A minibinder on the surface of an Actinomycetota nitroreductase domain protein

The surface covered by this binder belongs to a nitroreductase domain-containing protein from Actinomycetota. One part is a largely helical stretch in the middle of the chain, where nonpolar side chains lie among polar and charged ones. The other is formed mostly by loops from near the two ends of the chain and is rich in basic residues.

The target sequence is: MSDADNLYSILSTTRSIRRISDKPVDDATLERVLQAAIWAPSGGNRQPWRIIAVRDRALKQKLGEIYAAEWAKYVEMNMKRVEGMPENIVEATRTGLAVGTRLAESLADVPVVIMFIHDPREVFVTDGNLGRTPVVGGASLYPAVQNLLLAARAEGLGGVLTTLISASEVKVRELLEIPEPWGVYAMVPLGHPMGKHGPLRRAPLSQMVKYDRWSD

The starting binder, a helical protein of 90 residues, is: GKAEQLAILLFMMEVVEKLDPKHPDYDALKFLFNIYNQYFGAEDADSPETVKLLDDIAQLFMEIFKKLKHLRFVAEKYAGQSEMIASVLQ

Computed backbone of the complex, before any changes:
Amino acid sequence: MSDADNLYSILSTTRSIRRISDKPVDDATLERVLQAAIWAPSGGNRQPWRIIAVRDRALKQKLGEIYAAEWAKYVEMNMKRVEGMPENIVEATRTGLAVGTRLAESLADVPVVIMFIHDPREVFVTDGNLGRTPVVGGASLYPAVQNLLLAARAEGLGGVLTTLISASEVKVRELLEIPEPWGVYAMVPLGHPMGKHGPLRRAPLSQMVKYDRWSD
Amino acid sequence: GKAEQLAILLFMMEVVEKLDPKHPDYDALKFLFNIYNQYFGAEDADSPETVKLLDDIAQLFMEIFKKLKHLRFVAEKYAGQSEMIASVLQ
């Protein structure tokens, strides 16, 4: 299989995995996945990320409690939004949220929880003065997370990028002894999938890509 | 079928893209689109339960969409690909 064929197979089959086995991830595999994360580009090569790979069960239990509180708010918001809709839509929403609830309740059983933290002093926000929510600050942060997920897929692992725990950044900093001014920008529970990777369904290229100018 | 499901997805996406975010129905339509998109991309998308759910979400979207006269042209664009979409033009 050519390098191109291998890359596109990974890109087209990497799913978010929320059902994660408690089977251990060995050190060598984890190191390869972490190495891939830090190969990500960043502005000026500032590498404004740090990664905490949490294996300790007691710490994962406490991270799970913090995450579950934020997850519960997300569940409440979604269940309120479907209030009054047909019962099958309400039930589908409940069922879809149940996988995430199970992940939150069993985070200690996930073999490793990857915490991505950032130094806000090294993040350049070029769209900060446009009068809308700026988004370019993440350009030097989230490519590392995506590199990790793709490398995990290549190693037979899976996980999910979640940002919900960032709402409780202060508690996470206290728990993991993260110094100011570092912030928390992603959590990736990582391990062997109990769900599956597989062909992704996306809208067609022609809907997503325009050439030269905007067109309908 | 899968072709009709894709047409419905594209229809929903364009409706949400063109609708004013301050419109009173925006949040409901966006939410229905997001759920549809979630199950459209799911591992078990072909199961009878998921197919029925996709149809039910789409029908609810269409009920709200019928009130959006200024976006009727979006339904016209996709009507040849979905009887459900075509029915909102009658």
């Amino acid at each position: 299989m050519s390098d191109a064929d291998n890359l596109y197979s990974i890109l087209s089959t990497t799913r978010s995995i929320r059902r994660i086995s408690d089977k251990p991830v060995d050190d060598a595999t984890l190191e390869r996945v972490l190495q891939a994360a830090i190969w990500a580009p960043s502005g000026g090569n500032r590498q404004p990320w740090r990664i905490i790979a949490v294996r300790d069960r007691a710490l994962k239990q406490k991270l799970g409690e913090i995450y579950a509180a934020e997850w519960a708010k997300y569940v409440e918001m979604n269940m309120k939004r479907v209030e009054g809709m047909p019962e099958n839509i309400v039930e589908a929403t409940r069922t879809g949220l149940a996988v995430g609830t199970r992940l939150a309740e069993s985070l200690a059983d996930v073999p490793v929880v990857i915490m991505f933290i950032h130094d806000p002093r090294e993040v350049f926000v070029t769209d900060g003065n446009l009068g809308r929510t700026p988004v370019v600050g993440g350009a030097s942060l989230y490519p590392a997370v995506q590199n990790l997920l793709l490398a995990a897929r290549a190693e037979g692992l899976g996980g999910v990028l979640t940002t919900l725990i960032s709402a409780s950044e202060v508690k996470v900093r206290e728990l993991l002894e993260i110094p100011e001014p570092w912030g928390v920008y992603a959590m990736v529970p990582l391990g062997h999938p109990m769900g599956k990777h597989g062909p992704l369904r996306r809208a067609p290229l022609s809907q997503m890509v325009k050439y030269d100018r905007w067109s309908d | 079928g899968k072709a009709e499901q894709l047409a419905i997805l594209l229809f929903m996406m364009e409706v949400v893209e063109k609708l004013d975010p301050k419109h009173p129905d925006y949040d409901a339509l966006k939410f229905l689109f997001n759920i549809y998109n979630q199950y459209f991309g799911a591992e078990d998308a072909d199961s009878p339960e998921t197919v029925k759910l996709l149809d039910d979400i789409a029908q609810l979207f269409m009920e709200i969409f019928k009130k959006l006269k200024h976006l009727r042209f979006v339904a016209e664009k996709y009507a040849g690909q979905s009887e459900m979409i075509a029915s909102v033009l009658q």

Every structure here is a prediction, and every outcome is computed from such structures, not measured. Each mutant is made from the best design so far, called the incumbent, and compared with it. Replacements always refer to the binder and are carried forward only when the mutant becomes the incumbent.

At the start, the binder's first helix lies against target residues Arg201 to Met208. Its second helix runs past the target's Val82, Met85 and Ala92 to Arg15 and Arg201, and the loop that follows reaches Lys196. Its third helix covers the target from Met85 to Ala92.

The replacement L60M, in the third helix, is predicted to be harmless but no help. Leu60 rests on the target's Met85, Pro86 and Ile89, and methionine keeps the contacts with Pro86 and Ile89. A flexible nonpolar side chain of similar size seems to do much the same job, and the starting design remains the incumbent.

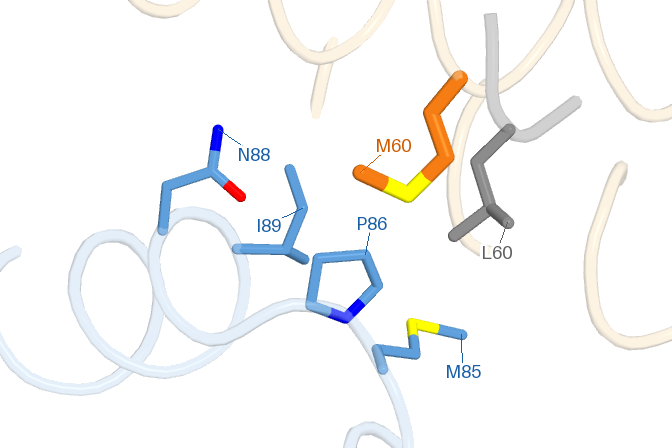
L60M beside target Met85, Pro86, Asn88 and Ile89, with the old side chain gray, the new one orange and target residues blue. Each close-up shows one of several predicted models, with close polar atoms joined by dashes; some don't hold up in repeat predictions, and the text doesn't count them.

With L10W in the first helix and L32N in the second, the modelled interface deteriorates. In the incumbent, Leu10 lies against the target's Pro204 and Gln207, and Leu32 against its Met85. The mutant cannot be placed reliably on the target. Tryptophan may be too bulky, or asparagine too polar a partner for methionine.

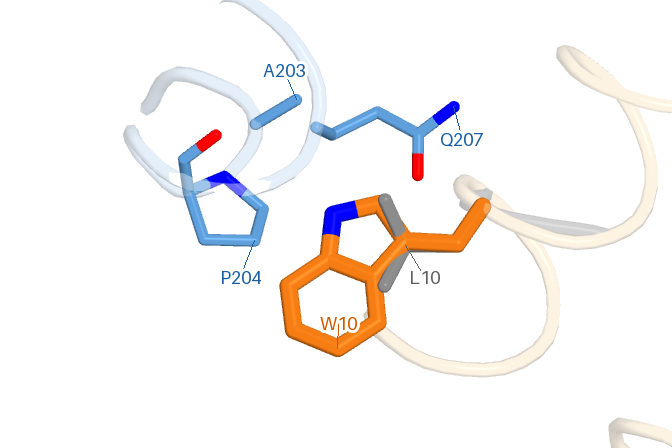
L10W superimposed on the incumbent's pose, near target Ala203, Pro204 and Gln207.

The pair F40L and E43D is computed to be unfavorable. Phe40, near the end of the second helix, leans on the target's Arg201 and hydrogen-bonds to it through the backbone, while Glu43 in the next loop forms a salt bridge with target Lys196. No dependable arrangement emerges for the mutant. Aspartate keeps the charge but is one methylene shorter, so lost reach is one possible cause.

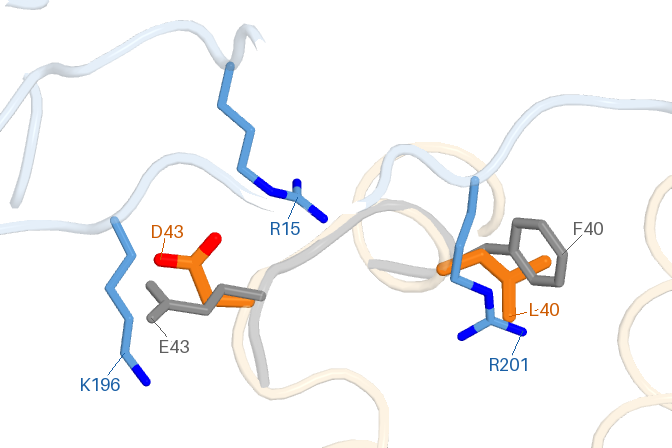
E43D and F40L overlaid on the incumbent's pose, with target Arg15, Lys196 and Arg201.

Combining L10F with F40A is expected to hurt. A rigid ring replaces the leucine beside the target's Pro204, and alanine removes most of the side chain that covers its Arg201. Either could be costly, but the modelled pose is too uncertain to tell them apart.

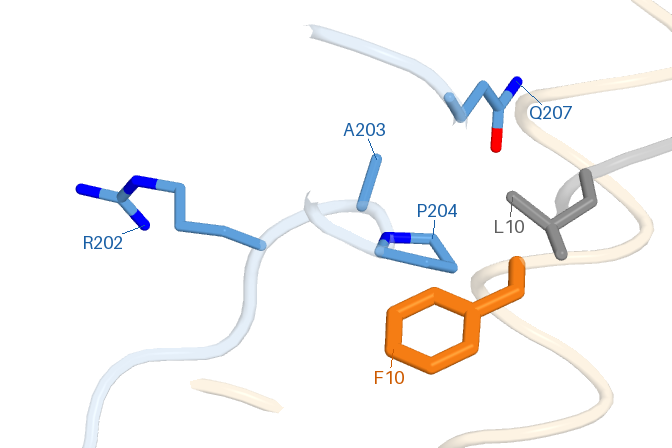
L10F with target Arg202, Ala203, Pro204 and Gln207.

When L32E is joined by the loop replacement A42Q, the modelled interaction gets weaker. Leu32 gives the target's Met85 a nonpolar neighbor, whereas Ala42 only grazes its Arg15. A carboxylate beside methionine is a plausible liability, though the mutant has no well-defined placement and the larger glutamine may also matter.

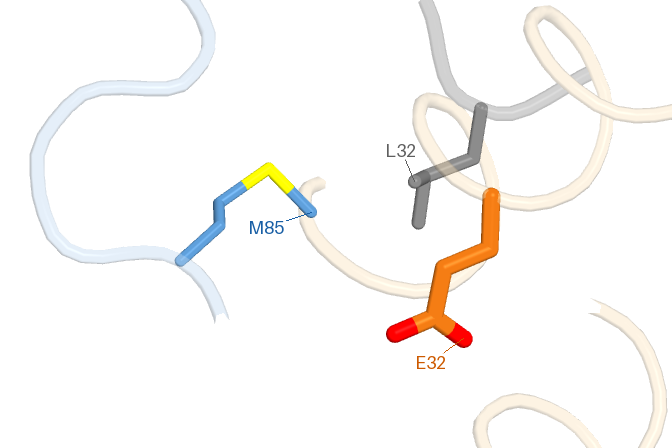
L32E next to target Met85.

The mutant carrying F40L and E43R is computed to be about neutral, and the incumbent stands. Leu40 preserves both the packing and the backbone hydrogen bond with target Arg201. Arg43 gives up the salt bridge but still lies along target Lys196, and the binder's Leu6 gains contact with target Pro204. Since F40L also accompanies E43D in the earlier mutant, the difference lies at position 43, where length may count for more than charge.

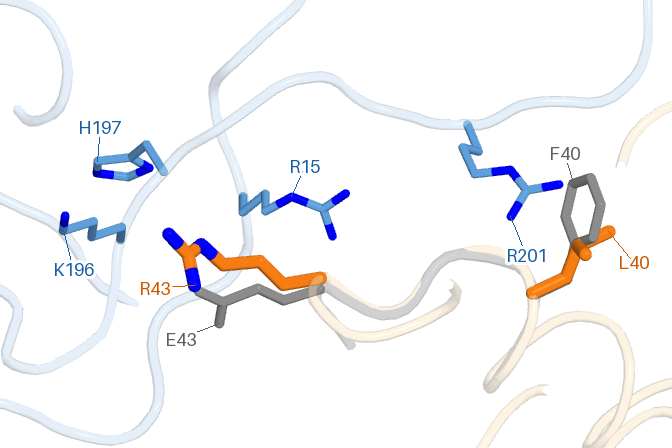
E43R and F40L among target Arg15, Lys196, His197 and Arg201.

Together, M13D and D56N are predicted to be harmful. Met13 of the first helix nestles against the target's Ala203, Gln207 and Met208, and Asp56 of the third hydrogen-bonds to its Asn88. The new contacts cannot be read with confidence. Moving a charge into methionine's largely nonpolar surroundings is likely to be expensive, although the change at position 56 may contribute.

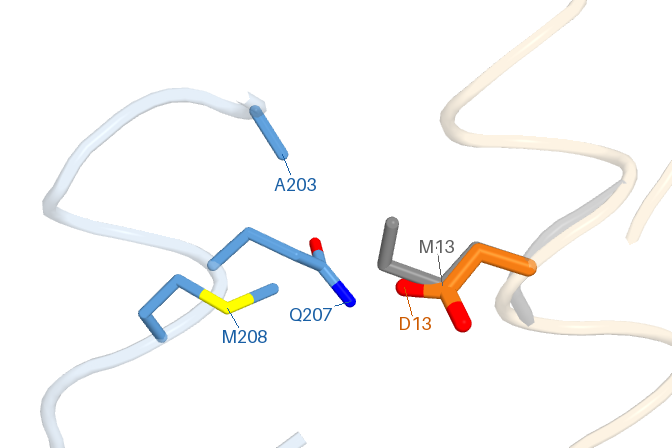
M13D superimposed on the incumbent's pose, beside target Ala203, Gln207 and Met208.

With A28D alone, in the second helix, the modelled interface improves greatly. Ala28 has no consistent contact with the target, but aspartate forms a salt bridge with its Arg81, and the backbone of the binder's Asp27 gains a hydrogen bond to the same arginine. The charge pair probably anchors this end of the helix, outweighing a lost contact between binder Met13 and target Ala203. This mutant becomes the incumbent.

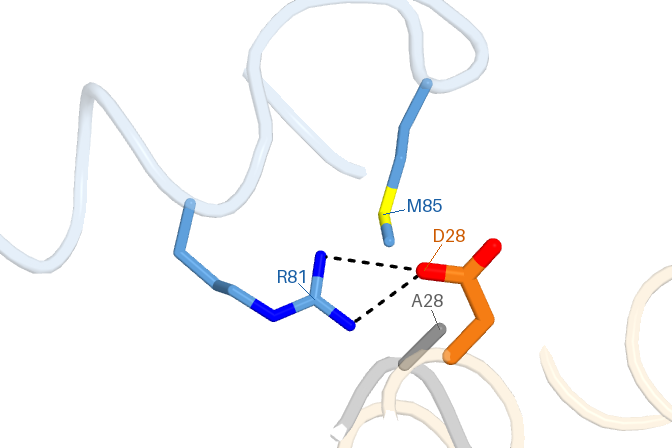
A28D with target Arg81 and Met85.

D28Y paired with F40E is computed to be strongly unfavorable. Tyrosine removes the charge that pairs with target Arg81, and glutamate removes the ring that lies on target Arg201. No trustworthy pose results. An acid near an arginine might look attractive, but here it evidently does not make up for what is lost.

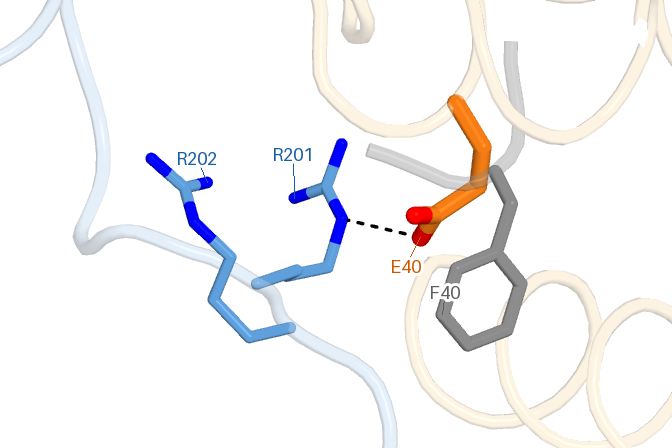
F40E near target Arg201 and Arg202.

The replacements K18M and E43D weaken the modelled interaction. Lys18, in the first helix, forms a salt bridge with target Asp216, whereas methionine finds no lasting partner. Glu43 in this incumbent touches the target's Arg15 and Lys196 and hydrogen-bonds to the Lys196 backbone; the shorter Asp43 engages only Arg15. Either loss could account for the result.

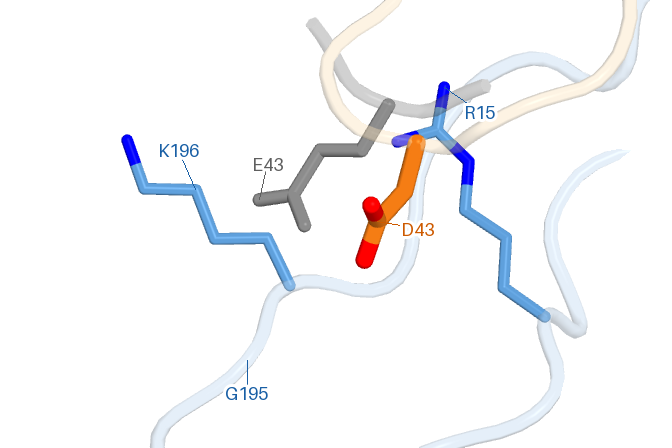
E43D with target Arg15, Gly195 and Lys196.

A mutant with L10Y and F40D is expected to hurt badly. It puts a large polar ring in place of the leucine on target Pro204 and Gln207, and a short acid in place of the phenylalanine on target Arg201. Its position on the target is unresolved. The result fits a need for nonpolar packing at these positions without showing which matters more.

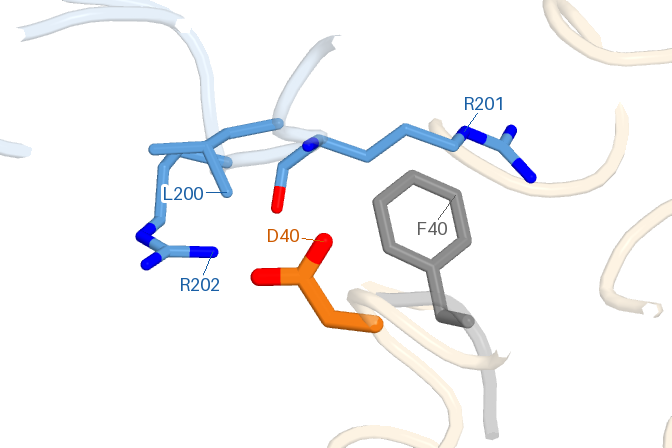
F40D overlaid on the incumbent's pose, with target Leu200, Arg201 and Arg202.

On its own, L53F in the third helix is predicted to be harmful. The ring contacts target Ala92, just as leucine does. Meanwhile the binder's Tyr39 loses its hydrogen bond to the Ala92 backbone and comes against target Gly96, which suggests that the added bulk disturbs a neighbor without finding new partners.

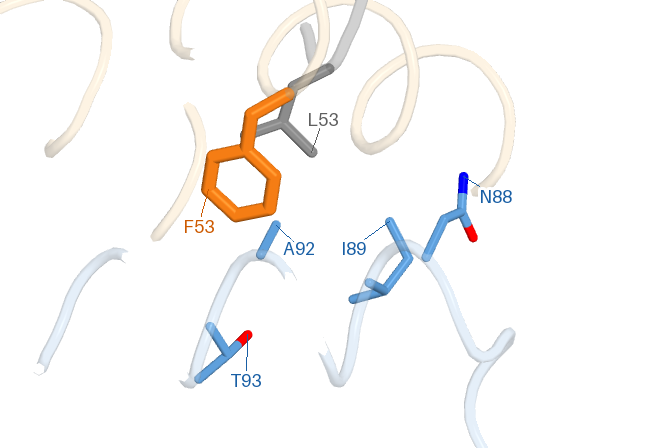
L53F beside target Asn88, Ile89, Ala92 and Thr93.

When L53F comes with I35L in the second helix, the modelled interaction gets much stronger. Phe53 now spreads over the target's Glu91, Ala92 and Thr95, although Leu35, like isoleucine before it, only brushes the target. The binder's Asp28 and Leu32 gain contact with target Met85 and Ile89, respectively, and its Gln38 hydrogen-bonds to the backbone of target Gly96, while its Asp56 loses the hydrogen bond to target Asn88. Only I35L separates this mutant from the previous one. Moving the side chain's branch away from the backbone may let the helices settle around the ring, but I35L is untested without Phe53. Both replacements pass into the new incumbent.

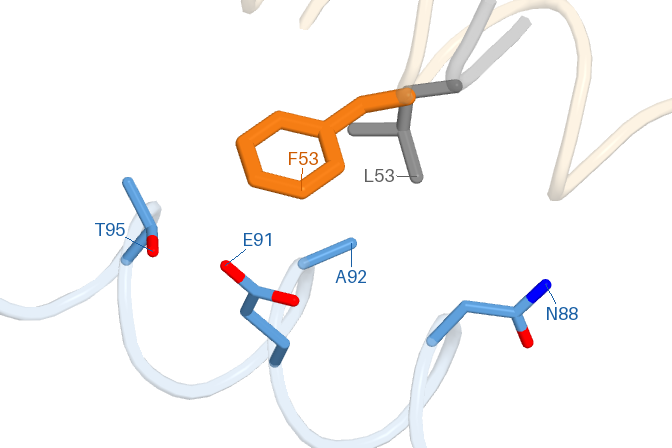
L53F with target Asn88, Glu91, Ala92 and Thr95.

With K2D in the first helix and L35H, the modelled interface deteriorates sharply. Asp2 makes a salt bridge with target Arg201, which lysine hardly reaches, and His35 hydrogen-bonds to target Thr93. Yet the contacts just gained by the binder's Asp28, Leu32 and Gln38 all disappear. A polar ring at position 35 may upset the fit of the second helix by more than the new bonds repay.

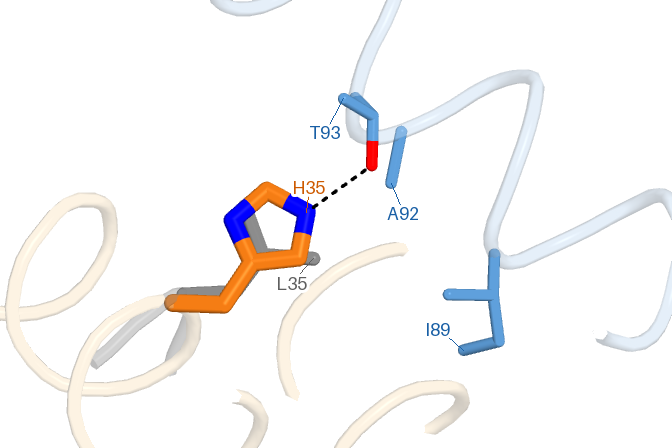
L35H near target Ile89, Ala92 and Thr93.

K2W with E43H is computed to be unfavorable. Trp2 and the binder's Ala45 both come to rest on target Arg201. However, Glu43 in the incumbent forms a salt bridge with target Arg19, hydrogen-bonds to the Lys196 backbone and touches Arg15 and Gly195, and histidine retains only the Arg15 contact. Losing that network is the likelier cause.

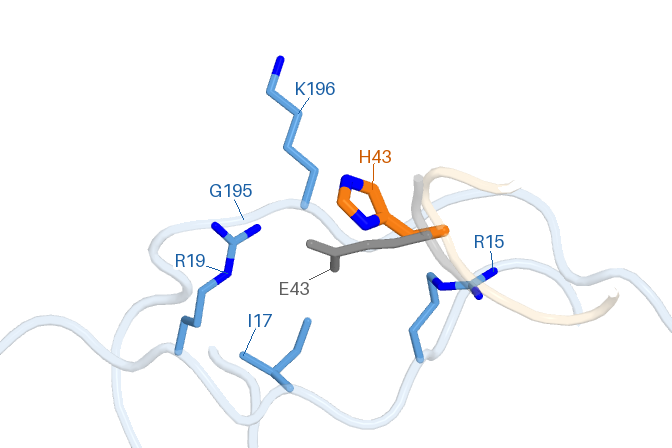
E43H among target Arg15, Ile17, Arg19, Gly195 and Lys196.

The combination of K2E and L60Y is predicted to be helpful. Glu2 lies along target Arg201 and forms a salt bridge with it, exchanging like charges for opposite ones. Tyr60 covers the target's Met85 as well as the Pro86 and Ile89 that leucine touches in the incumbent. Elsewhere, binder Ala45 gains contact with Arg201, and binder Phe31 leaves Met85. Both replacements are plausible contributors, and both are kept.

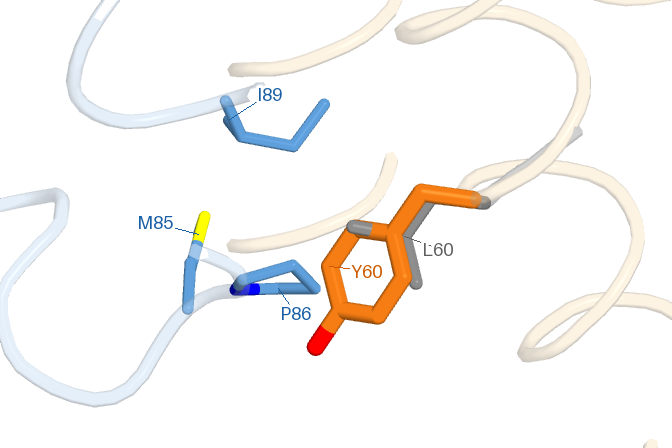
L60Y beside target Met85, Pro86 and Ile89.

This mutant is the best of the series. It carries K2E, A28D, I35L, L53F and L60Y, and its confidently modelled interface is computed to be far more favorable than that of the start.

Its sequence is: GEAEQLAILLFMMEVVEKLDPKHPDYDDLKFLFNLYNQYFGAEDADSPETVKFLDDIAQYFMEIFKKLKHLRFVAEKYAGQSEMIASVLQ

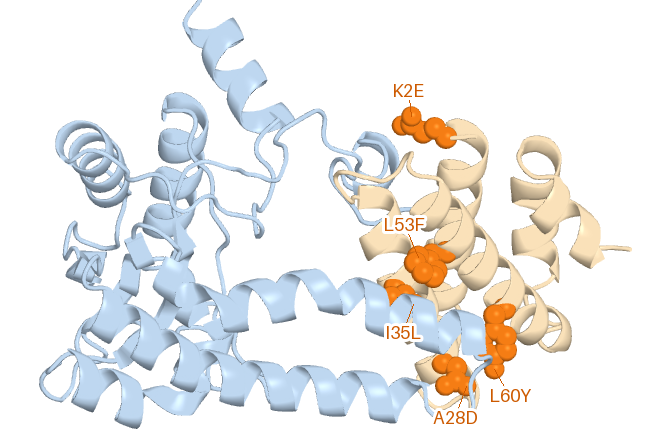
The whole final complex, with the target pale blue, the binder pale orange and the side chains that differ from the start as orange spheres.

The predictions favor a binder that meets this target's arginines with well-placed acids. The clearest case is Asp28 opposite target Arg81. Glu2 suits target Arg201, though its effect is not isolated. Position 43 appears to need a long side chain to reach target Lys196: glutamate also pairs with target Arg19, arginine is tolerated alongside Leu40, and mutants with aspartate or histidine fare worse.

Over the target's helical stretch, the models favor close, largely nonpolar packing: Phe53 together with Leu35 around target Ala92 and Thr93, Leu32 on target Ile89, and tyrosine at position 60, where leucine and methionine also serve. On the other part of the site, they favor keeping Leu10 on target Pro204, Met13 on target Met208, and a sizeable nonpolar residue at position 40 on target Arg201. They disfavor Phe53 while position 35 is still isoleucine. On the less direct evidence of paired replacements, they also disfavor aromatic rings at position 10, polar or charged residues at 13, 32 and 35, and alanine or acids at 40.